The target was a winged helix-turn-helix transcriptional regulator from Streptomyces.

Target sequence: MGDAPSGATWGRVSHALFRAGRLHRVHAGTLLRRVGLYPGQEILLMLLWDEDHRAQADLIRALALDASTVTKMLQRLEQAGFITRSPSPTDRRASVVSLTDAGQALRDQVADLWHELEQDATTLLSEEETTAVTGILGKIEEGLQQRLPGDRDTDGPPARAEGSPRVG

Starting nanobody, numbered sequentially along the chain: QVQLVESGGGLVQPRGSLRLSCAASGFTSLISRMSWYRQAPGKEREMVSTIDISNGITNYSDSVKGRFTISRDNAKNTVYLHMNSLKPEDTAVYYCNAMGYYINPWGQGTQVTVSS

Backbone model:
């Protein structure tokens, strides 16, 4: 250990967040592949499970990702048979994204996978520790949010998702 | 697409009370935390209070503990800040913030002025 540069020496909380987050992402990806999904695709489906038949432009705005990334995600979901895209009945220039029966069926499967992920992530934690860790992570989030620069748009998200960077 | 609208600000006497409201609309199922921040002229923005939507855990800055209470009405996607025992130093624009899955929207702010 000593004085050698390391994550434990230079930023133990930051390095722990990185390691835990990386493993959590790896596990989430492994579970999602069981149902034919890659990380990020389930988020688009979650928007549609919340409200189906959405304009593609609305989905792009909701995620605060660049439009080309969201468009590629939609193309891959359509190719996999989970969504369709069609002209809007009220504005034929707009594209409407709709779930297929297969895309609808994924909802419960993805919910089960997230339950499994949560169980795996917390398997060594007591109930008290599980409650405490969510509170502690919330405090870290609050502190970082307080420090963010004042370039946020008060009427909409920043050009990139400031609180949740995505690699599309 | 998640939109936050604050209301309830105004002019109030010291030791008075106000209730702020923040109504969320749009993809509200993406929200996991809702928070109040404030910013006085010439000062940095500071956290006032937060509430975790999943477990109801609240947090408060030391400057407002015992005087302010955050609460929520999940049926209406609305969070309240009950402010009691107000002091001139509580004068600020109060902003609602939501944090969630790939979202971090802010409201437009509501002015609270405490004067005597």
């Amino acid at each position: 250990m000593g004085d050698a540069p390391s994550g434990a020496t230079w930023g133990r909380v930051s390095h722990a967040l990185f390691r835990a987050g990386r493993l959590h992402r790896v596990h989430a990806g492994t579970l999602l592949r069981r149902v034919g999904l890659y990380p990020g695709q389930e988020i688009l489906l979650m928007l549609l499970w919340d409200e189906d038949h959405r304009a593609q432009a609305d989905l792009i705005r909701a995620l605060a990702l660049d439009a080309s990334t969201v468009t590629k995600m939609l193309q891959r979901l359509e190719q996999a048979g989970f969504i369709t895209r069609s002209p809007s009945p009220t504005d034929r220039r707009a594209s409407v994204v709709s779930l297929t029966d297969a895309g609808q069926a994924l909802r419960d499967q993805v919910a089960d996978l997230w339950h499994e992920l949560e169980q795996d992530a917390t398997t060594l934690l007591s109930e008290e520790e599980t409650t405490a860790v969510t509170g502690i992570l919330g405090k870290i989030e609050e502190g970082l949010q307080q420090r963010l620069p004042g370039d946020r748009d008060t009427d909409g998200p920043p050009a990139r998702a400031e609180g949740s960077p995505r690699v599309g | 697409q998640v939109q936050l609208v604050e209301s309830g600000g105004g002019l109030v006497q010291p030791r008075g009370s106000l209730r702020l409201s923040c109504a969320a609309s749009g993809f509200t199922s993406l929200i996991s935390r809702m928070s109040w921040y404030r910013q006085a002229p010439g000062k940095e923005r500071e956290m006032v209070s937060t509430i975790d939507i999943s477990n109801g855990i609240t947090n408060y800055s030391d400057s407002v503990k015992g005087r302010f209470t955050i609460s929520r009405d999940n049926a209406k996607n609305t969070v309240y800040l009950h402010m009691n025992s107000l002091k001139p130093e509580d004068t600020a624009v109060y902003y609602c913030n939501a944090m969630g899955y790939y979202i971090n929207p802010w409201g437009q702010g509501t002015q609270v002025t405490v004067s005597s």

None of these binders was made or tested, and all structures and outcomes are computed predictions.

## Mutant 1: position 29

The binder with p.Ser29Thr was predicted to be comparable to the starting design, which remained the template. In CDR1, Ser29 had hydrogen-bonded to target Asp50, whereas threonine simply rested against it. The pose shifted, and binder Ser35 and Tyr37 replaced Thr50 and Asn59 as hydrogen-bond partners of target Glu142, so gains and losses may have cancelled.

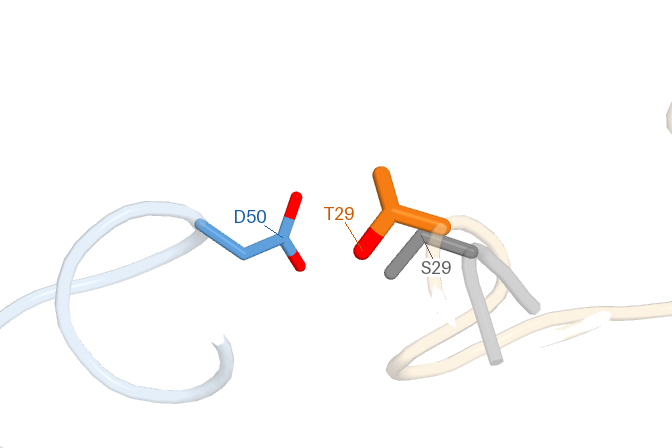
The p.Ser29Thr change beside target Asp50, with the old side chain gray, the new one orange and the target blue. Dashes in these pictures mark polar contacts in a single prediction; a bond that most other predictions lack is treated as absent in the text.

## Mutant 2: positions 27, 102 and 104

Carrying p.Phe27Leu, p.Tyr102Phe and p.Asn104His, the binder was predicted to bind far less readily than the template. Phe27 in CDR1 had lain against target Leu47, Arg54 and Ala62. In CDR3, Tyr102 had touched target Ile43, and Asn104 had hydrogen-bonded to target Gln145. The mutant could not be placed reliably, and any of the changes could have been responsible.

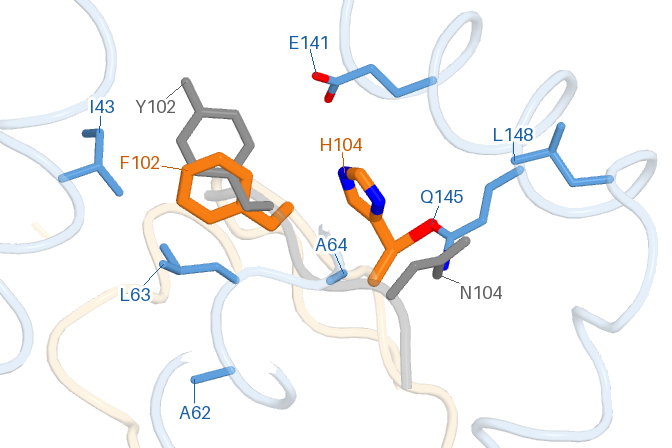
The p.Tyr102Phe and p.Asn104His changes, with target residues including Ile43, Leu63 and Gln145.

## Mutant 3: positions 55, 99 and 102

Consider p.Asn55Tyr, p.Met99Glu and p.Tyr102Trp, which together greatly worsened predicted binding. Asn55 in CDR2 had hydrogen-bonded to target Thr134, while Met99 in CDR3 had grazed target Glu141 and Gln145. No dependable pose emerged. The new glutamate may have been repelled by Glu141, or the larger aromatics may have fitted poorly.

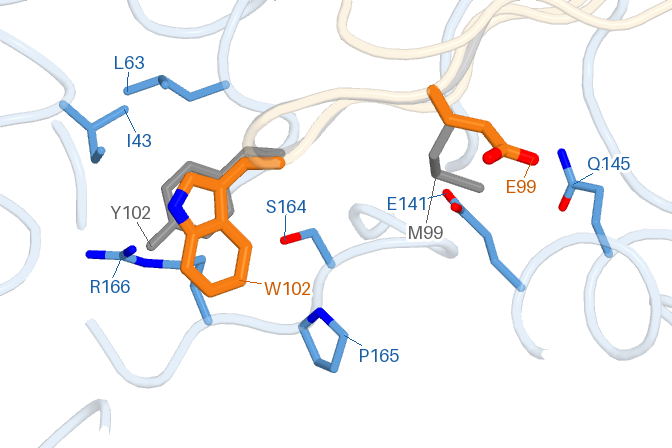
The p.Tyr102Trp and p.Met99Glu changes overlaid on the template's pose, near target Ile43, Leu63, Glu141 and Gln145.

## Mutant 4: position 103

The binder with p.Ile103Val was modelled as roughly equal to the template, and the change was not kept. Either side chain at this CDR3 position only brushed target Ala62, which may be why losing a methyl group mattered little. Binder Asn59 also lost its hydrogen bond to target Glu142, at no evident cost.

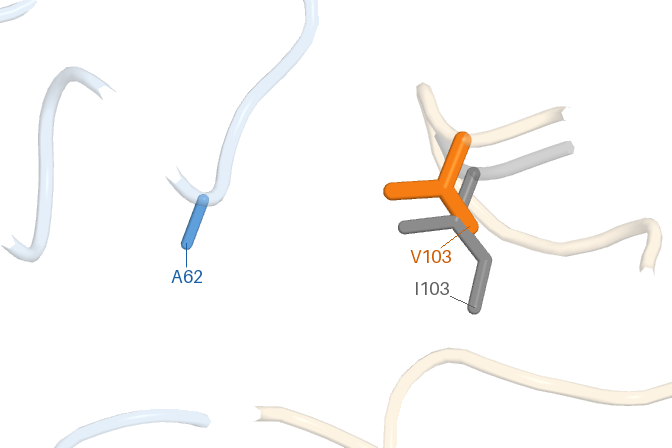
The p.Ile103Val change beside target Ala62.

## Mutant 5: positions 27, 59 and 102

Given p.Phe27Leu, p.Asn59Tyr and p.Tyr102Phe, the binder was expected to bind less readily than the template. Asn59 in CDR2 had hydrogen-bonded to target Glu142, but the new contacts were too uncertain to read. The changes at 27 and 102, shared with mutant 2, were plausible suspects because both altered side chains on the target's hydrophobic surface, though neither was tried alone.

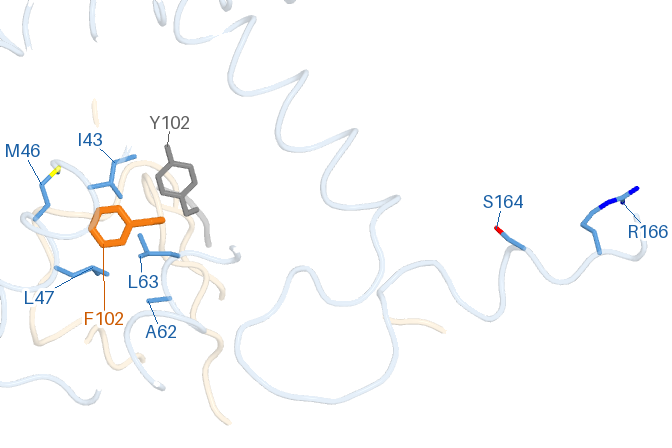
The p.Tyr102Phe change, with target residues including Ile43, Met46 and Leu63.

## Mutant 6: positions 33, 101 and 102

Next came p.Arg33Tyr, p.Tyr101Met and p.Tyr102Gln, which made computed binding much worse. Arg33 in CDR1 had formed salt bridges with target Glu141 and Glu142, and Tyr101 in CDR3 had nestled against target Ile43, Met46 and Trp114. The mutant had no convincing pose, and the loss of the charge could not be separated from the loss of the aromatic rings.

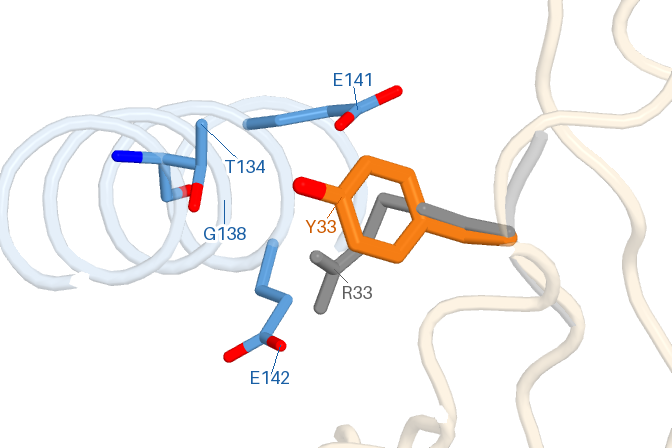
The p.Arg33Tyr change overlaid on the template's pose, with target Thr134, Gly138, Glu141 and Glu142.

## Mutant 7: position 33

The binder with p.Arg33Lys was a stronger predicted hit and became the template. Arginine had leaned on target Gly138 and paired with both Glu141 and Glu142, whereas lysine kept just the salt bridge to Glu141. The pose moved, with binder Ser29 settling against target Asp50 and binder Thr50 losing its hydrogen bond to target Glu142. The contacts did not explain the gain, although a slimmer cation may have sat more comfortably against this acidic helix.

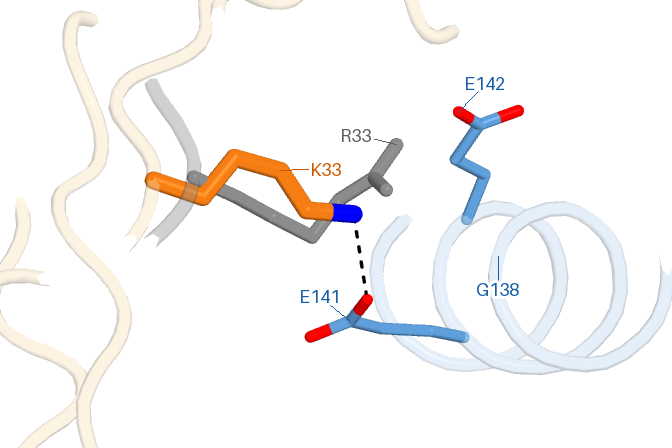
The p.Arg33Lys change with target Gly138, Glu141 and Glu142.

## Mutant 8: positions 28, 50 and 99

With p.Thr28Ile, p.Thr50Ala and p.Met99Leu, the binder was predicted to bind as before, so the template stood. Position 28 in CDR1 made no lasting contact either way. Ala50 in CDR2 still touched target Glu142, and Leu99 in CDR3 still touched target Glu141. A shifted pose added hydrogen bonds from binder Lys33 to the backbone of target Gly138, and between the backbones of binder Tyr102 and target Ala64, without a net benefit.

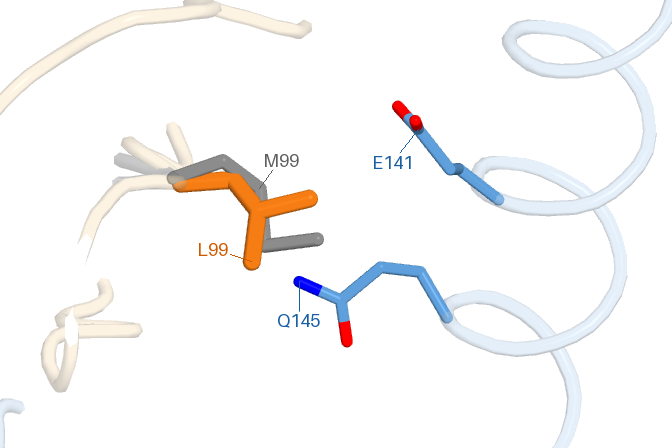
The p.Met99Leu change with target Glu141 and Gln145.

## Mutant 9: position 104

Take p.Asn104Asp, which sharply worsened predicted binding. Asn104 had hydrogen-bonded to target Gln145, and with aspartate the binder could not be positioned with confidence. The two side chains are nearly the same shape, so the likely cause was losing the amide's hydrogen-bond donor or bringing negative charge to an already acidic region.

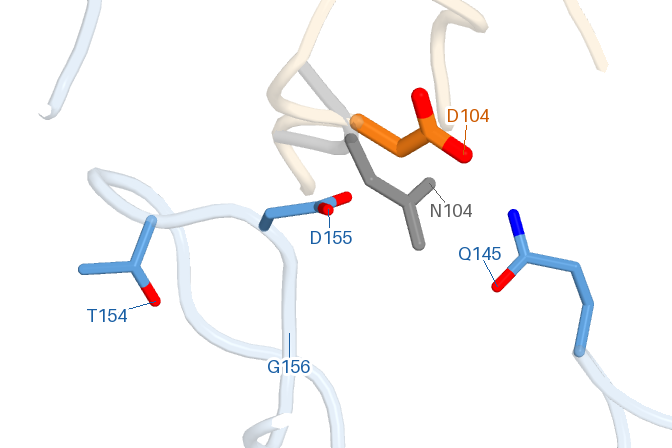
The p.Asn104Asp change overlaid on the template's pose, with target Gln145, Thr154, Asp155 and Gly156.

## Mutant 10: positions 30, 99 and 101

The binder with p.Leu30Tyr, p.Met99Val and p.Tyr101Arg was computed to be far weaker than the template. Leu30 in CDR1 had contacted target Leu47, binder Met99 had met target Glu141, and binder Tyr101 had lain on target Ile43 and Trp114. No trustworthy pose remained. A charged arginine probably suited that greasy patch poorly, but the other changes could also have contributed.

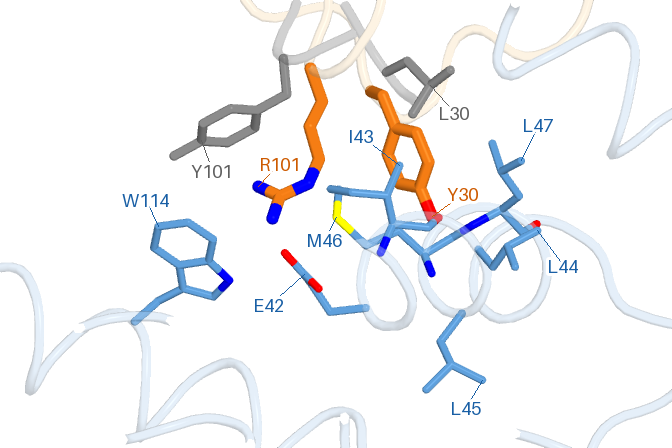
The p.Leu30Tyr and p.Tyr101Arg changes overlaid on the template's pose, near target Ile43, Leu47 and Trp114.

## Mutant 11: positions 27, 29 and 33

After p.Phe27Ile, p.Ser29Met and p.Lys33Gln, the binder was expected to engage the target much less readily. In the template, Phe27 had spread across target Leu47, Arg54, Asp58, Leu59 and Ala62. These CDR1 changes removed that ring, added bulk beside target Asp50 and neutralized the partner of target Glu141. Each was a plausible cost, and the new pose was unresolved.

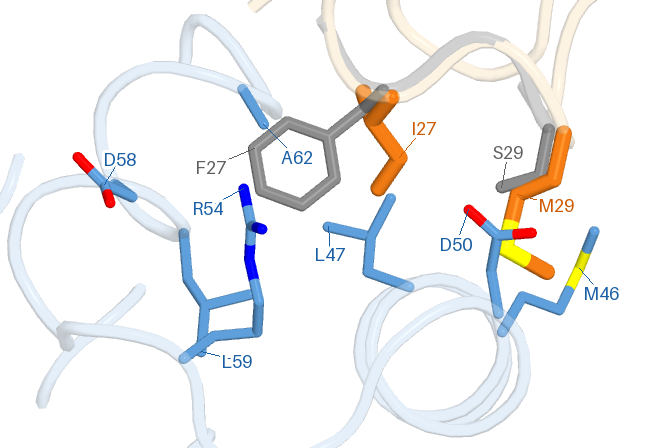
The p.Phe27Ile and p.Ser29Met changes overlaid on the template's pose, near target Leu47, Asp50, Arg54 and Ala62.

## Mutant 12: position 33

Consider p.Lys33Glu, which left modelled binding far below the template's. Lysine had paired with target Glu141, and glutamate gave no reliable complex. Repulsion from target Glu141 and Glu142 was the natural inference, consistent with both arginine and lysine being accepted here.

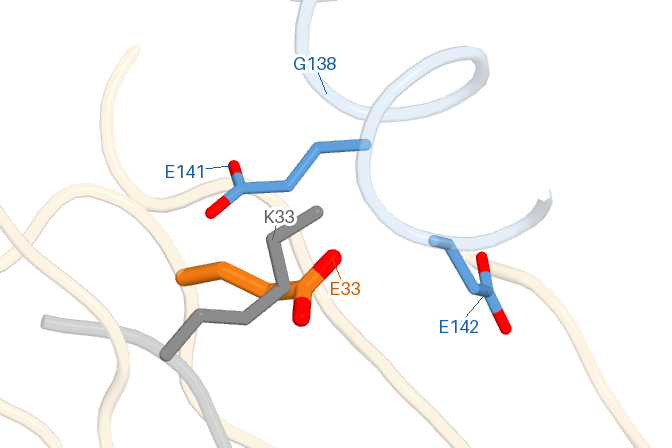
The p.Lys33Glu change with target Gly138, Glu141 and Glu142.

## Mutant 13: positions 28, 32 and 99

The binder with p.Thr28Ile, p.Ser32Leu and p.Met99Leu was predicted to be stronger than the template and replaced it. Positions 28 and 32 in CDR1 had no persistent target contact before or after. Binder Met99 had rested on target Glu141, whereas leucine only skimmed Glu141 and Gln145. Elsewhere, binder Ser29 gained a hydrogen bond to target Asp50.

Mutant 8 had shared the changes at 28 and 99, so the difference lay in adding Leu32, keeping Thr50, or both. Direct contacts explained little, and an effect on the shape of CDR1 was only a possibility.

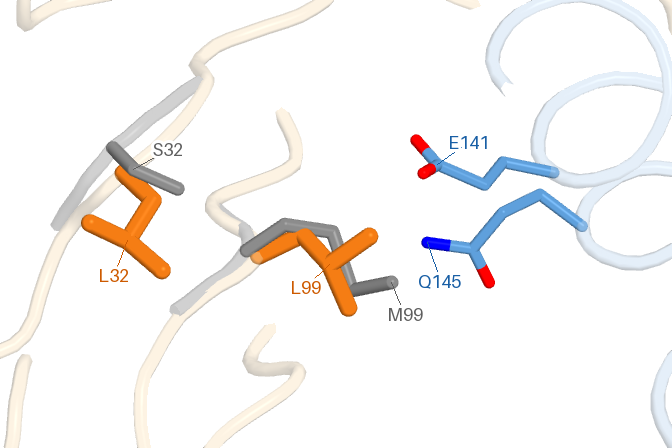
The p.Met99Leu and p.Ser32Leu changes, with target Glu141 and Gln145.

## Mutant 14: position 30

Bearing p.Leu30Trp, the binder was predicted to bind far less readily than the new template. Leu30 had fitted against target Leu47 and Ala62, and tryptophan yielded no credible pose. The indole was probably too bulky for that space, hydrophobic though it is.

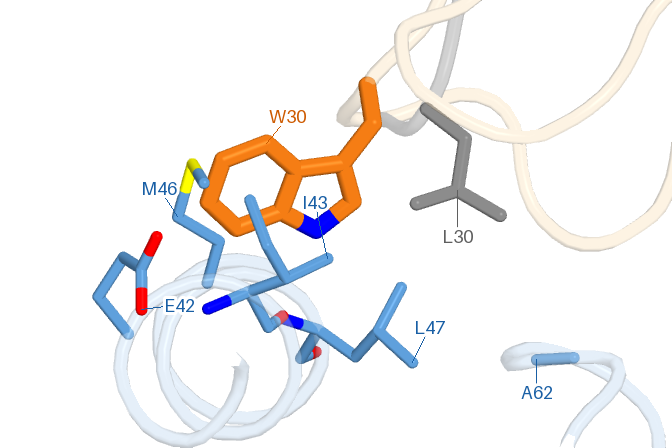
The p.Leu30Trp change overlaid on the template's pose, near target Ile43, Met46, Leu47 and Ala62.

## Mutant 15: positions 30, 59 and 105

Take p.Leu30Tyr, p.Asn59Tyr and p.Pro105Arg, which greatly weakened computed binding. Tyrosines replaced the leucine against target Leu47 and Ala62 and the asparagine bonded to target Glu142. Pro105 had made no stable contact, though it may have shaped CDR3. The mutant's placement was uncertain, and crowding at position 30 was again plausible but not isolated.

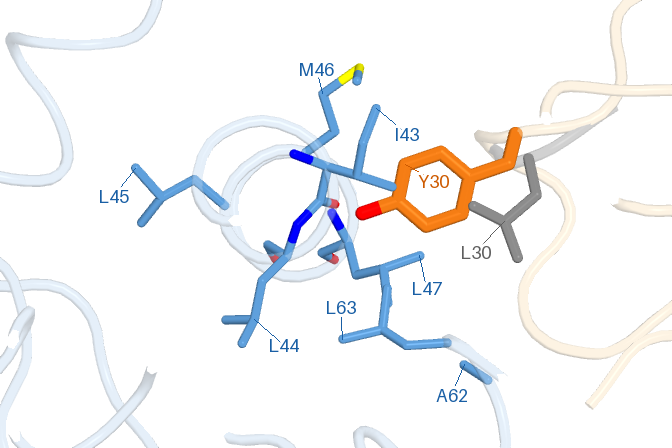
The p.Leu30Tyr change overlaid on the template's pose, near target Ile43, Leu47 and Ala62.

## What the predictions favored

The best design was mutant 13, carrying p.Thr28Ile, p.Ser32Leu, p.Arg33Lys and p.Met99Leu. Its predicted binding was far better than the starting design's, with moderate confidence in the interface.

Final sequence: QVQLVESGGGLVQPRGSLRLSCAASGFISLILKMSWYRQAPGKEREMVSTIDISNGITNYSDSVKGRFTISRDNAKNTVYLHMNSLKPEDTAVYYCNALGYYINPWGQGTQVTVSS

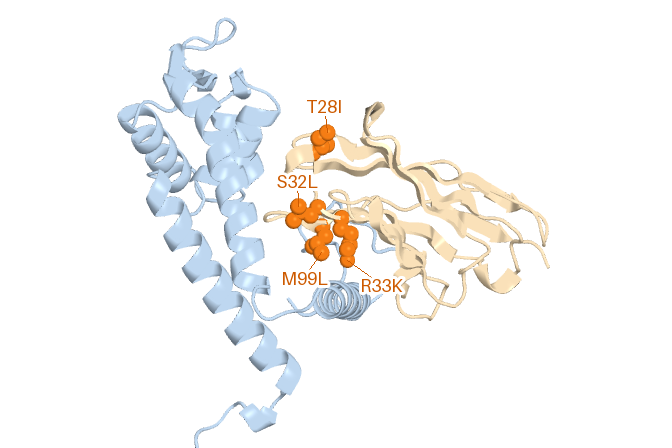
The whole final complex, with the target pale blue, the binder pale orange and side chains differing from the start as orange spheres.

On the target's hydrophobic surface, the predictions favored keeping binder Phe27 and Leu30 against Leu47 and Ala62, with binder Tyr101 and Tyr102 covering target Ile43, Met46 and Leu63. The case for those aromatics was less direct, since they were only changed in combinations. Nearby, either serine or threonine at binder position 29 suited target Asp50.

On the polar side, the models favored a cation at position 33, preferably lysine, facing target Glu141, and a neutral amide at 104 facing target Gln145. Binder Asn97 also bonded to Gln145, while framework Tyr37 lay against it and framework Glu44 paired with target Arg147, although none of these was varied. The clearest things to avoid, by prediction, were an acidic side chain at binder position 33 or 104 and a bulky aromatic at 30.